Reshaping a minibinder for a Saccharopolyspora DUF3558 protein

A phenylalanine on a short helix stands beside an exposed beta sheet in the target, a DUF3558 domain-containing protein from Saccharopolyspora. The sheet offers valines, leucine, isoleucines and glycines, with charged residues around them. All structures and binding effects described here are computed, and none of the binders was made or measured.

Target sequence: MIKRLLISAVACTALAGCSAVEQVVPAPPSSEPSTSEETAETSTTPSITREVPPEQRRKLGTLSAADLCGLLRPDEIAKLAFDVEPGKPREVGVEPQVRGCAFDSRTGGRQVLIGAQAPGFADLGTDEIELGPVRGTKVLRTSDCTVYAPVTEATLQVSVISGETDSDLCRTASDVTQYLLPGVF

Starting binder: MIKEKMFKTNEEAQELFKKNPKKASKSKAYRKFQSFQFKQEAILDSSGFLSDKYLKEFYKELYEVFKKLK

Folding the sequences together gives this model.
């Protein structure tokens, strides 16, 4: 009897209710992007993309580390990169304080890092890169690639780090950056 | 060990930036150091999946930039 209270899977039912509400919401996006048919034909692109209504976009420079962890769910990163643990918020330094989120791979040996930097960090990149709505820069090192995307009064930094030699580090960093950009300015 | 040096440099940098926040935030050297420091902190908090050779090269570059901030 008492164990039945702990099986308050009824609470899980409430979570399922929230899921049902969310499924109802996605129906319109699937209708609205009915032109998405072209995506299937022309797509050599990342496995997922998103659209964010302009009024729901957030100013990158005002986001906390916890907010940055909320910009991507682990299941989204798994489609863009690899399976990850829940993000760890990070705050480093003072003036300006770097705020970011670290996603460690579940199997170990890889990371995705997202950071909100001050303006001007794109000048640290060695190569220009097209990121959809913006032009950014990238820098490839032996075990990491970092993409810098300039936005309003800030720079989005995305770093992908791997203990193995991997030719896809910059592609992964670019895909994550392009997924994030619709939601921030 | 290299990780101990990395932690020590992070602590010194924190103290330096507290003392001179406005001046440090406007230089390319500061931006480069801060970008590296952000990566370094995440690396140090995870399991050691990067080689010692990489960590030494990374720290060498980080420290050279840090010396320019002092």
């Amino acid at each position: 009897m008492i164990k039945r209270l702990l099986i308050s899977a009824v609470a899980c039912t409430a979570l399922a209710g929230c899921s049902a509400v969310e499924q109802v919401v996605p129906a319109p996006p699937s209708s609205e992007p009915s032109t998405s048919e072209e995506t299937a034909e022309t797509s050599t692109t990342p496995s997922i993309t998103r659209e964010v209504p302009p009024e729901q976009r957030r100013k990158l420079g005002t986001l906390s580390a916890a907010d940055l962890c909320g910009l991507l769910r682990p299941d989204e990163i798994a489609k863009l990169a690899f399976d990850v643990e829940p993000g760890k918020p990070r705050e480093v330094g003072v003036e300006p304080q770097v705020r970011g989120c670290a996603f460690d791979s579940r199997t170990g040996g890889r990371q995705v890092l997202i950071g909100a930097q001050a303006p001007g960090f794109a000048d640290l990149g060695t190569d220009e890169i097209e990121l959809g709505p913006v032009r950014g820069t990238k820098v490839l090192r032996t075990s990491d690639c970092t993409v810098y995307a300039p936005v309003t009064e800030a720079t989005l930094q995305v770093s992908v780090i791997s203990g193995e030699t991997d030719s896809d580090l910059c592609r992964t960093a670019s895909d994550v950056t392009q997924y994030l950009l619709p939601g921030v300015f | 060990m290299i990780k101990e040096k990395m932690f020590k440099t992070n602590e010194e940098a924190q103290e330096l930036f507290k003392k001179n926040p406005k001046k440090a935030s406007k230089s390319k050297a500061y931006r480069k150091f801060q970008s590296f420091q952000f990566k370094q902190e995440a690396i140090l908090d995870s399991s050691g999946f990067l080689s010692d050779k990489y960590l030494k090269e990374f720290y060498k570059e980080l420290y050279e930039v840090f010396k320019k901030l002092k």

The binder has 70 residues, so every residue numbered 90 or above belongs to the target. Its second helix lies across the site, with helices 1 and 3 touching the edges. Each mutant is made from the best design so far and compared with it, and only improvements are carried forward.

What happens with K22Y in a loop and Y54L in helix 3?

Result: The mutant is a far poorer predicted binder. Lys22 has no lasting target contact, whereas Tyr54 rests against Ser143 and hydrogen-bonds to Asp144. Leucine cannot make that bond, but the mutant cannot be placed reliably on the target, and neither mutation can be blamed alone.

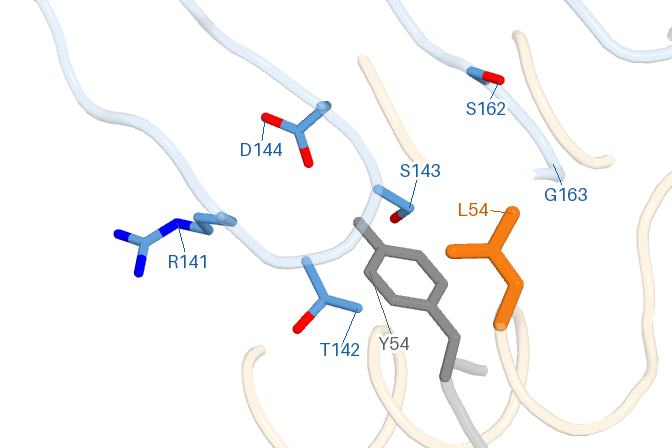
Y54L near target Ser143 and Asp144, with the old side chain gray, the new one orange and target residues blue. These views use one predicted model apiece and draw its polar contacts as dashes; a bond that most other predictions lack is treated as absent in the text.

How does K32L in helix 2 fare?

Result: It is predicted to be neutral. Lysine and leucine both lie against target Leu124, which suggests that the hydrocarbon part of lysine already serves this contact.

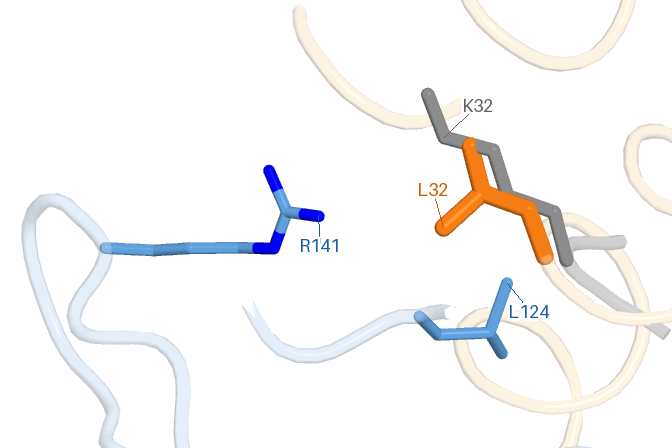
K32L with target Leu124 and Arg141.

What about F17G in helix 1 with Y30M in helix 2?

Result: Computed binding goes down. Phe17 only grazes Val94, while Tyr30 hydrogen-bonds to the backbone of Val94 and Glu95. Neither replacement holds a contact, the binder shifts, and Gln34 loses its bond to the Pro96 backbone. The tyrosine may help position the helix, although glycine could also loosen helix 1.

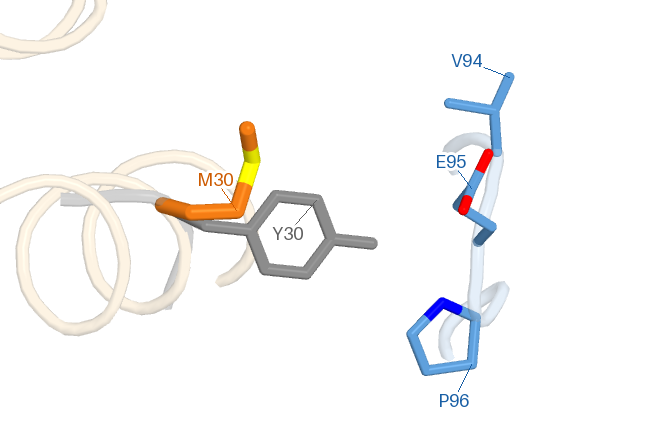
Y30M with target Val94, Glu95 and Pro96.

What does Q14L do in helix 1?

Result: Predicted affinity stays about the same. Gln14 brushes Gly93 and Val94, and leucine makes no consistent contact, so that light touch seems to contribute little.

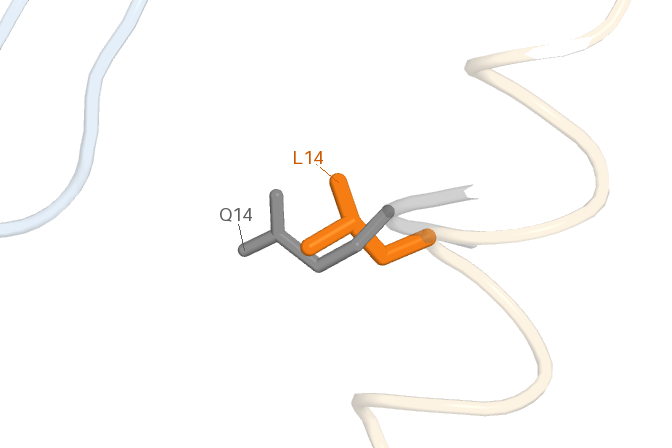
Q14L, with the old binder overlaid on the new pose and no target residue near enough to draw.

How do F49V in helix 2 and F58Y in helix 3 fare together?

Result: They are predicted to destabilize the complex. Phe49 spreads over Gly109, Gln111 and Ile161 through Gly163, whereas valine hardly reaches Gly109. Tyr58 gains a hydrogen bond to Asp144, but Tyr54 loses its own. The likely cost is the lost aromatic surface, though the pair does not isolate it.

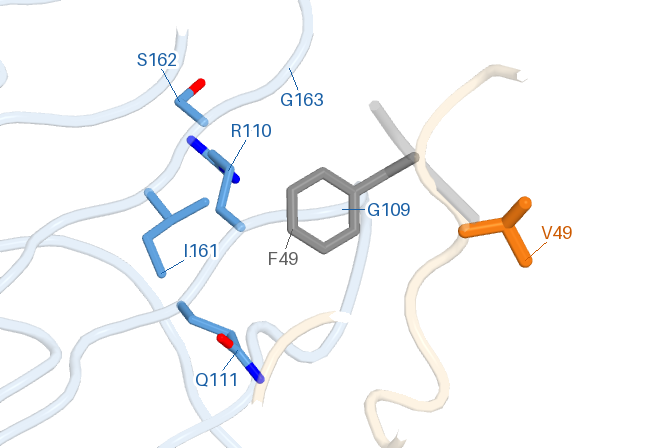
F49V with target Gly109, Gln111 and Ile161.

What follows from Q14K in helix 1 and K39I in helix 2?

Result: Predicted affinity increases, and both mutations are kept. Lys14 now leans on Val94. Ile39 retains contact with Ser159 and Ile161, giving up lysine's contact with Leu113 and its salt bridge to Asp144, but also removing a positive charge beside Arg141. A nonpolar side chain may suit this mixed patch better, though either mutation could supply the gain.

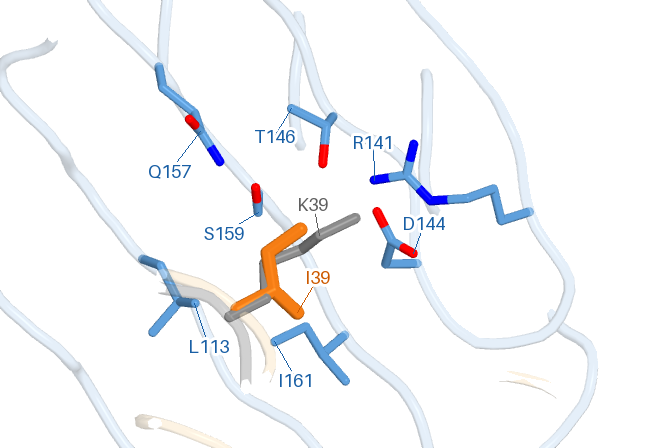
K39I with target Arg141, Asp144, Ser159 and Ile161.

What is the effect of F38L, in the middle of helix 2?

Result: It is predicted to be deleterious. Phe38 covers Val92, Val98, Gly100, Leu113, Ile114 and Gly115, while leucine reaches only Val98 and Leu113. Glycines have no side chains, so they probably leave a hollow in the sheet that a flat ring fills better.

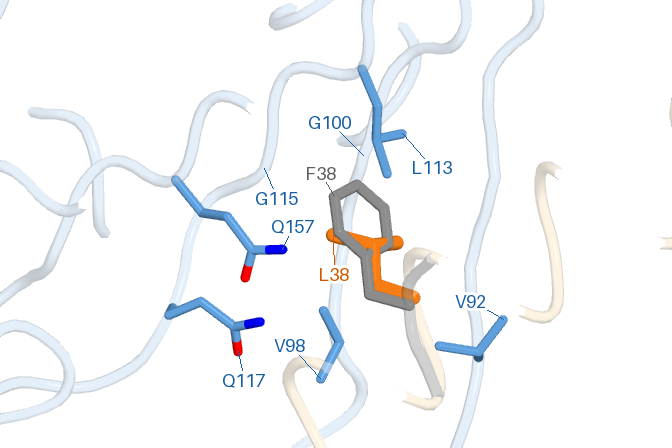
F38L with target Val92, Val98, Gly100, Leu113 and Gly115.

What about K28L and I39F, both in helix 2?

Result: Predicted affinity decreases. Position 28 trades Leu124 for Phe121, and Phe39 adds contact with Leu113 and Asp144. However, Arg31 lets go of Gly120, and Gln34 of Phe121. The larger ring or the new leucine may disturb how the helix sits.

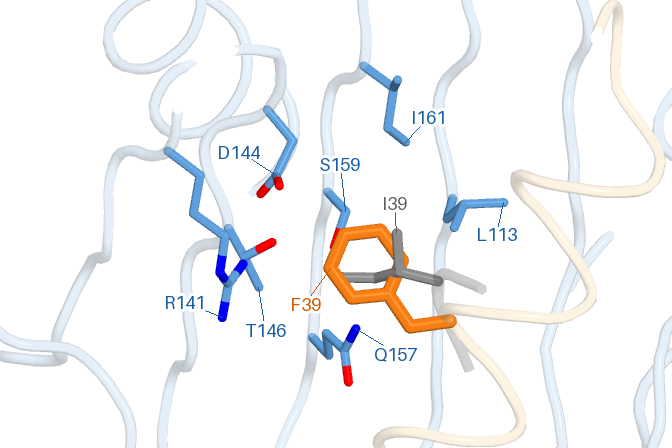
I39F with target Leu113, Asp144, Ser159 and Ile161.

How does K14M in helix 1 compare?

Result: Computed binding is essentially unchanged. Methionine meets Val94 just as lysine does, so a charge here seems unnecessary.

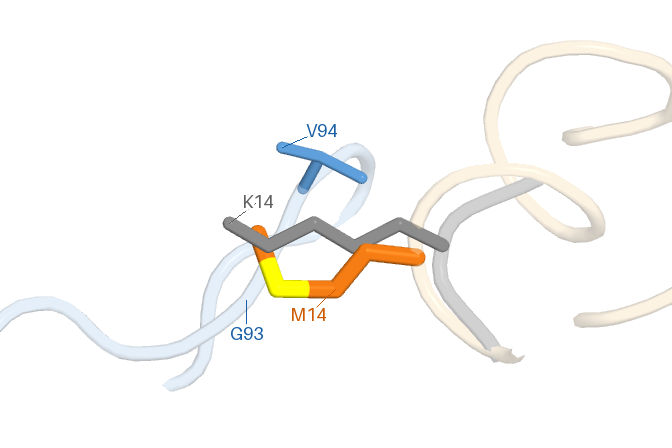
K14M with target Gly93 and Val94.

What does F36L do in helix 2?

Result: The mutant is a better predicted binder and becomes the best design so far. Phe36 presses against Arg141, which leucine only skims. Glu61 regains a salt bridge to that arginine, the Ser35 backbone bonds to Gln157, and Phe49 reaches Gly108. The smaller side chain may leave Arg141 freer to pair with the glutamate.

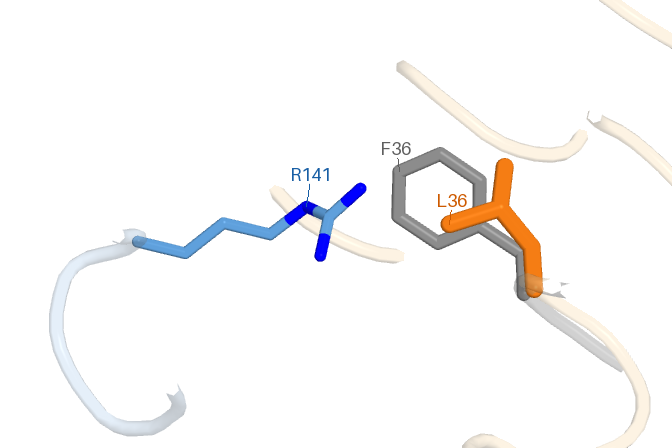
F36L with target Arg141.

What happens with D45E, further along helix 2?

Result: The mutation is predicted to be neutral. Asp45 forms a salt bridge with Arg90, while the longer glutamate simply rests against it. Added contacts at Leu36 and Ile39 may offset this and the losses at Phe49 and Tyr54.

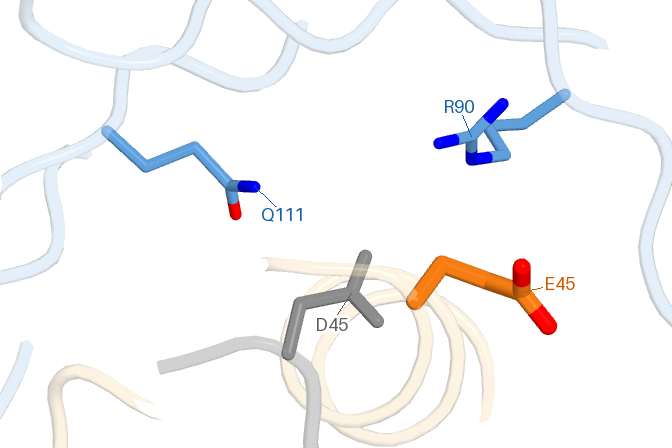
D45E with target Arg90 and Gln111.

How does F38L fare alongside E61L in helix 3?

Result: Computed binding goes down sharply. Leu38 again reaches only Val98 and Leu113, and Leu61 cannot form the salt bridge to Arg141. The drop exceeds that of F38L alone, suggesting that the charge pair matters, although the parent design differs.

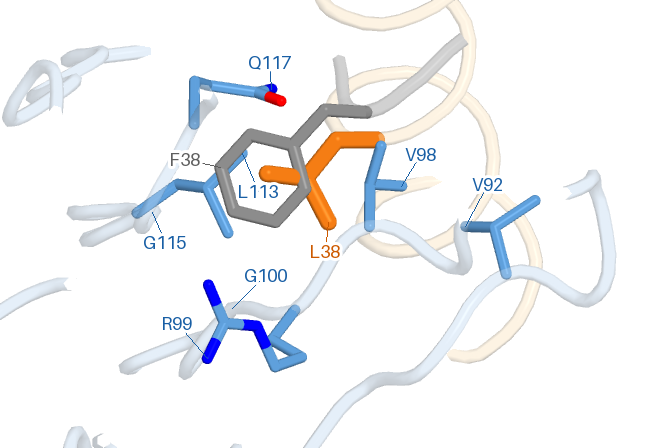
F38L with target Val98, Gly100, Leu113 and Gly115.

What is the effect of I43V in helix 2?

Result: It is predicted to stabilize the complex and is carried forward. Ile43 grazes Gln111, and valine has no lasting contact. Nearby, Ala42 settles against Gln111 and Ser46 bonds to the Gly109 backbone, while further off Lys28 bonds to the Asp123 backbone. Trimming the side chain may let the helix seat more closely.

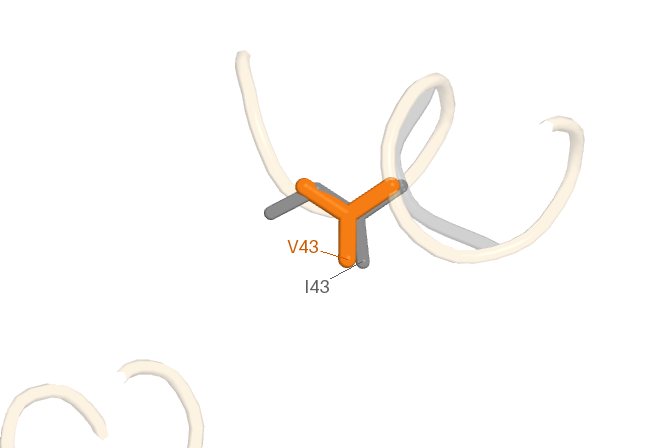
I43V, with no target residue near enough to draw.

What about the neighboring mutations Q37N and F38L?

Result: Predicted affinity decreases greatly. Asn37, like glutamine, only brushes Val92 and Gly93, while Leu38 loses Gly100, Ile114 and Gly115. Ala42 no longer nestles against Gln111 and Ser46 leaves Gly109, so the effect seems to spread along the helix.

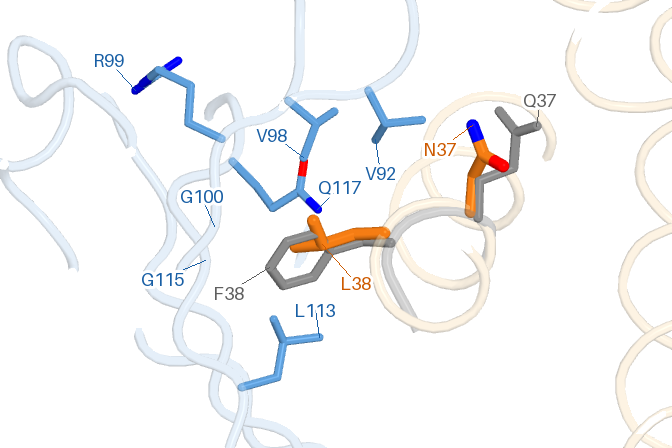
F38L and Q37N with target Val92, Val98, Gly100 and Leu113.

What follows from K3R in helix 1 together with F38L?

Result: The mutant is a poorer predicted binder. Neither residue at position 3 engages the target. Leu38 touches Val98, Arg99, Gly100 and Leu113 but misses Val92, Ile114 and Gly115, and Glu41 loses its salt bridge to Arg90. Incomplete coverage of the sheet is again the likely cause.

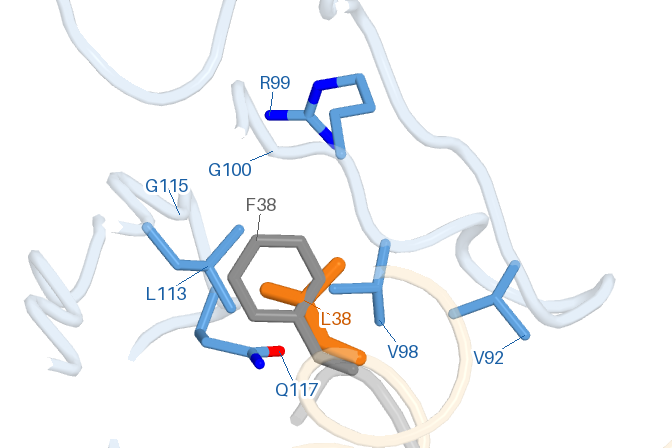
F38L with target Val98, Arg99, Gly100 and Leu113.

How do F17Y in helix 1 and S25E in the following loop fare?

Result: The pair is predicted to be deleterious. Phe17 lies on Val94, whereas tyrosine moves to Glu95 and Pro96, and position 25 stays clear of the target. Other binder residues pick up Val94, but the hydrogen bonds from Ala42 to Gln111 and Ser46 to Gly109 disappear. Rearranging one end of the interface may loosen the other.

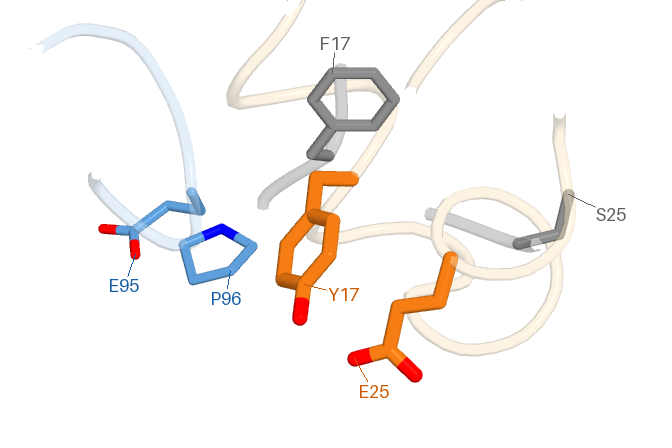
F17Y and S25E with target Glu95 and Pro96, the old binder overlaid on the new pose.

What does Q37N do on its own?

Result: Computed binding goes down. Its faint contacts move from Val92 and Gly93 to Gly93 and Val94, which explains little. Ala42 again loses its close fit to Gln111 and Ser46 its hold on Gly109. Asparagine favors helices less than glutamine does, so the cost may be indirect.

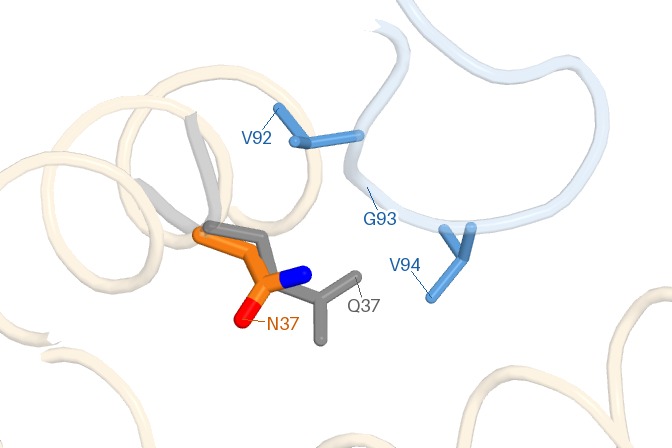
Q37N with target Val92, Gly93 and Val94.

The best design overall carries Q14K, F36L, K39I and I43V, and is a far better predicted binder than the starting design.

Final binder: MIKEKMFKTNEEAKELFKKNPKKASKSKAYRKFQSLQFIQEAVLDSSGFLSDKYLKEFYKELYEVFKKLK

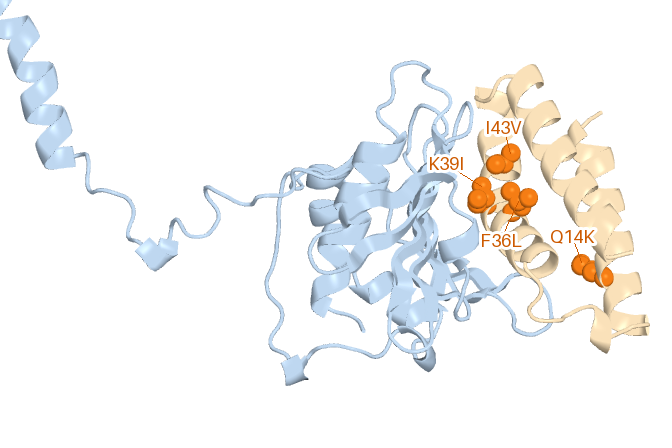
The final complex, with the target pale blue, the binder pale orange and the mutated side chains as orange spheres.

What does this target want from a binder? The predictions favor a helix laid across the sheet, with an aromatic ring at position 38 over target Gly100 and Gly115. At one end, Tyr30, Arg31 and Gln34 hydrogen-bond to the target backbone, while Arg31, Gln34 and Ser35 gather around Phe121. At the other, small Ala42 and Ser46 fit against Gln111 and Gly109, beside the ring of Phe49. Acidic residues at 41, 45 and 61 pair with Arg90 and Arg141, and Tyr54 bonds to Asp144.

The predictions also favor modest aliphatic side chains at 36, 39 and 43, while positions 14 and 32 tolerate the replacements tried. They argue against leucine at 38 and asparagine at 37. With less certainty, because those mutations came in pairs, they also argue against a bulky ring at 39 and against replacing Phe17, Tyr30, Phe49, Tyr54 or Glu61.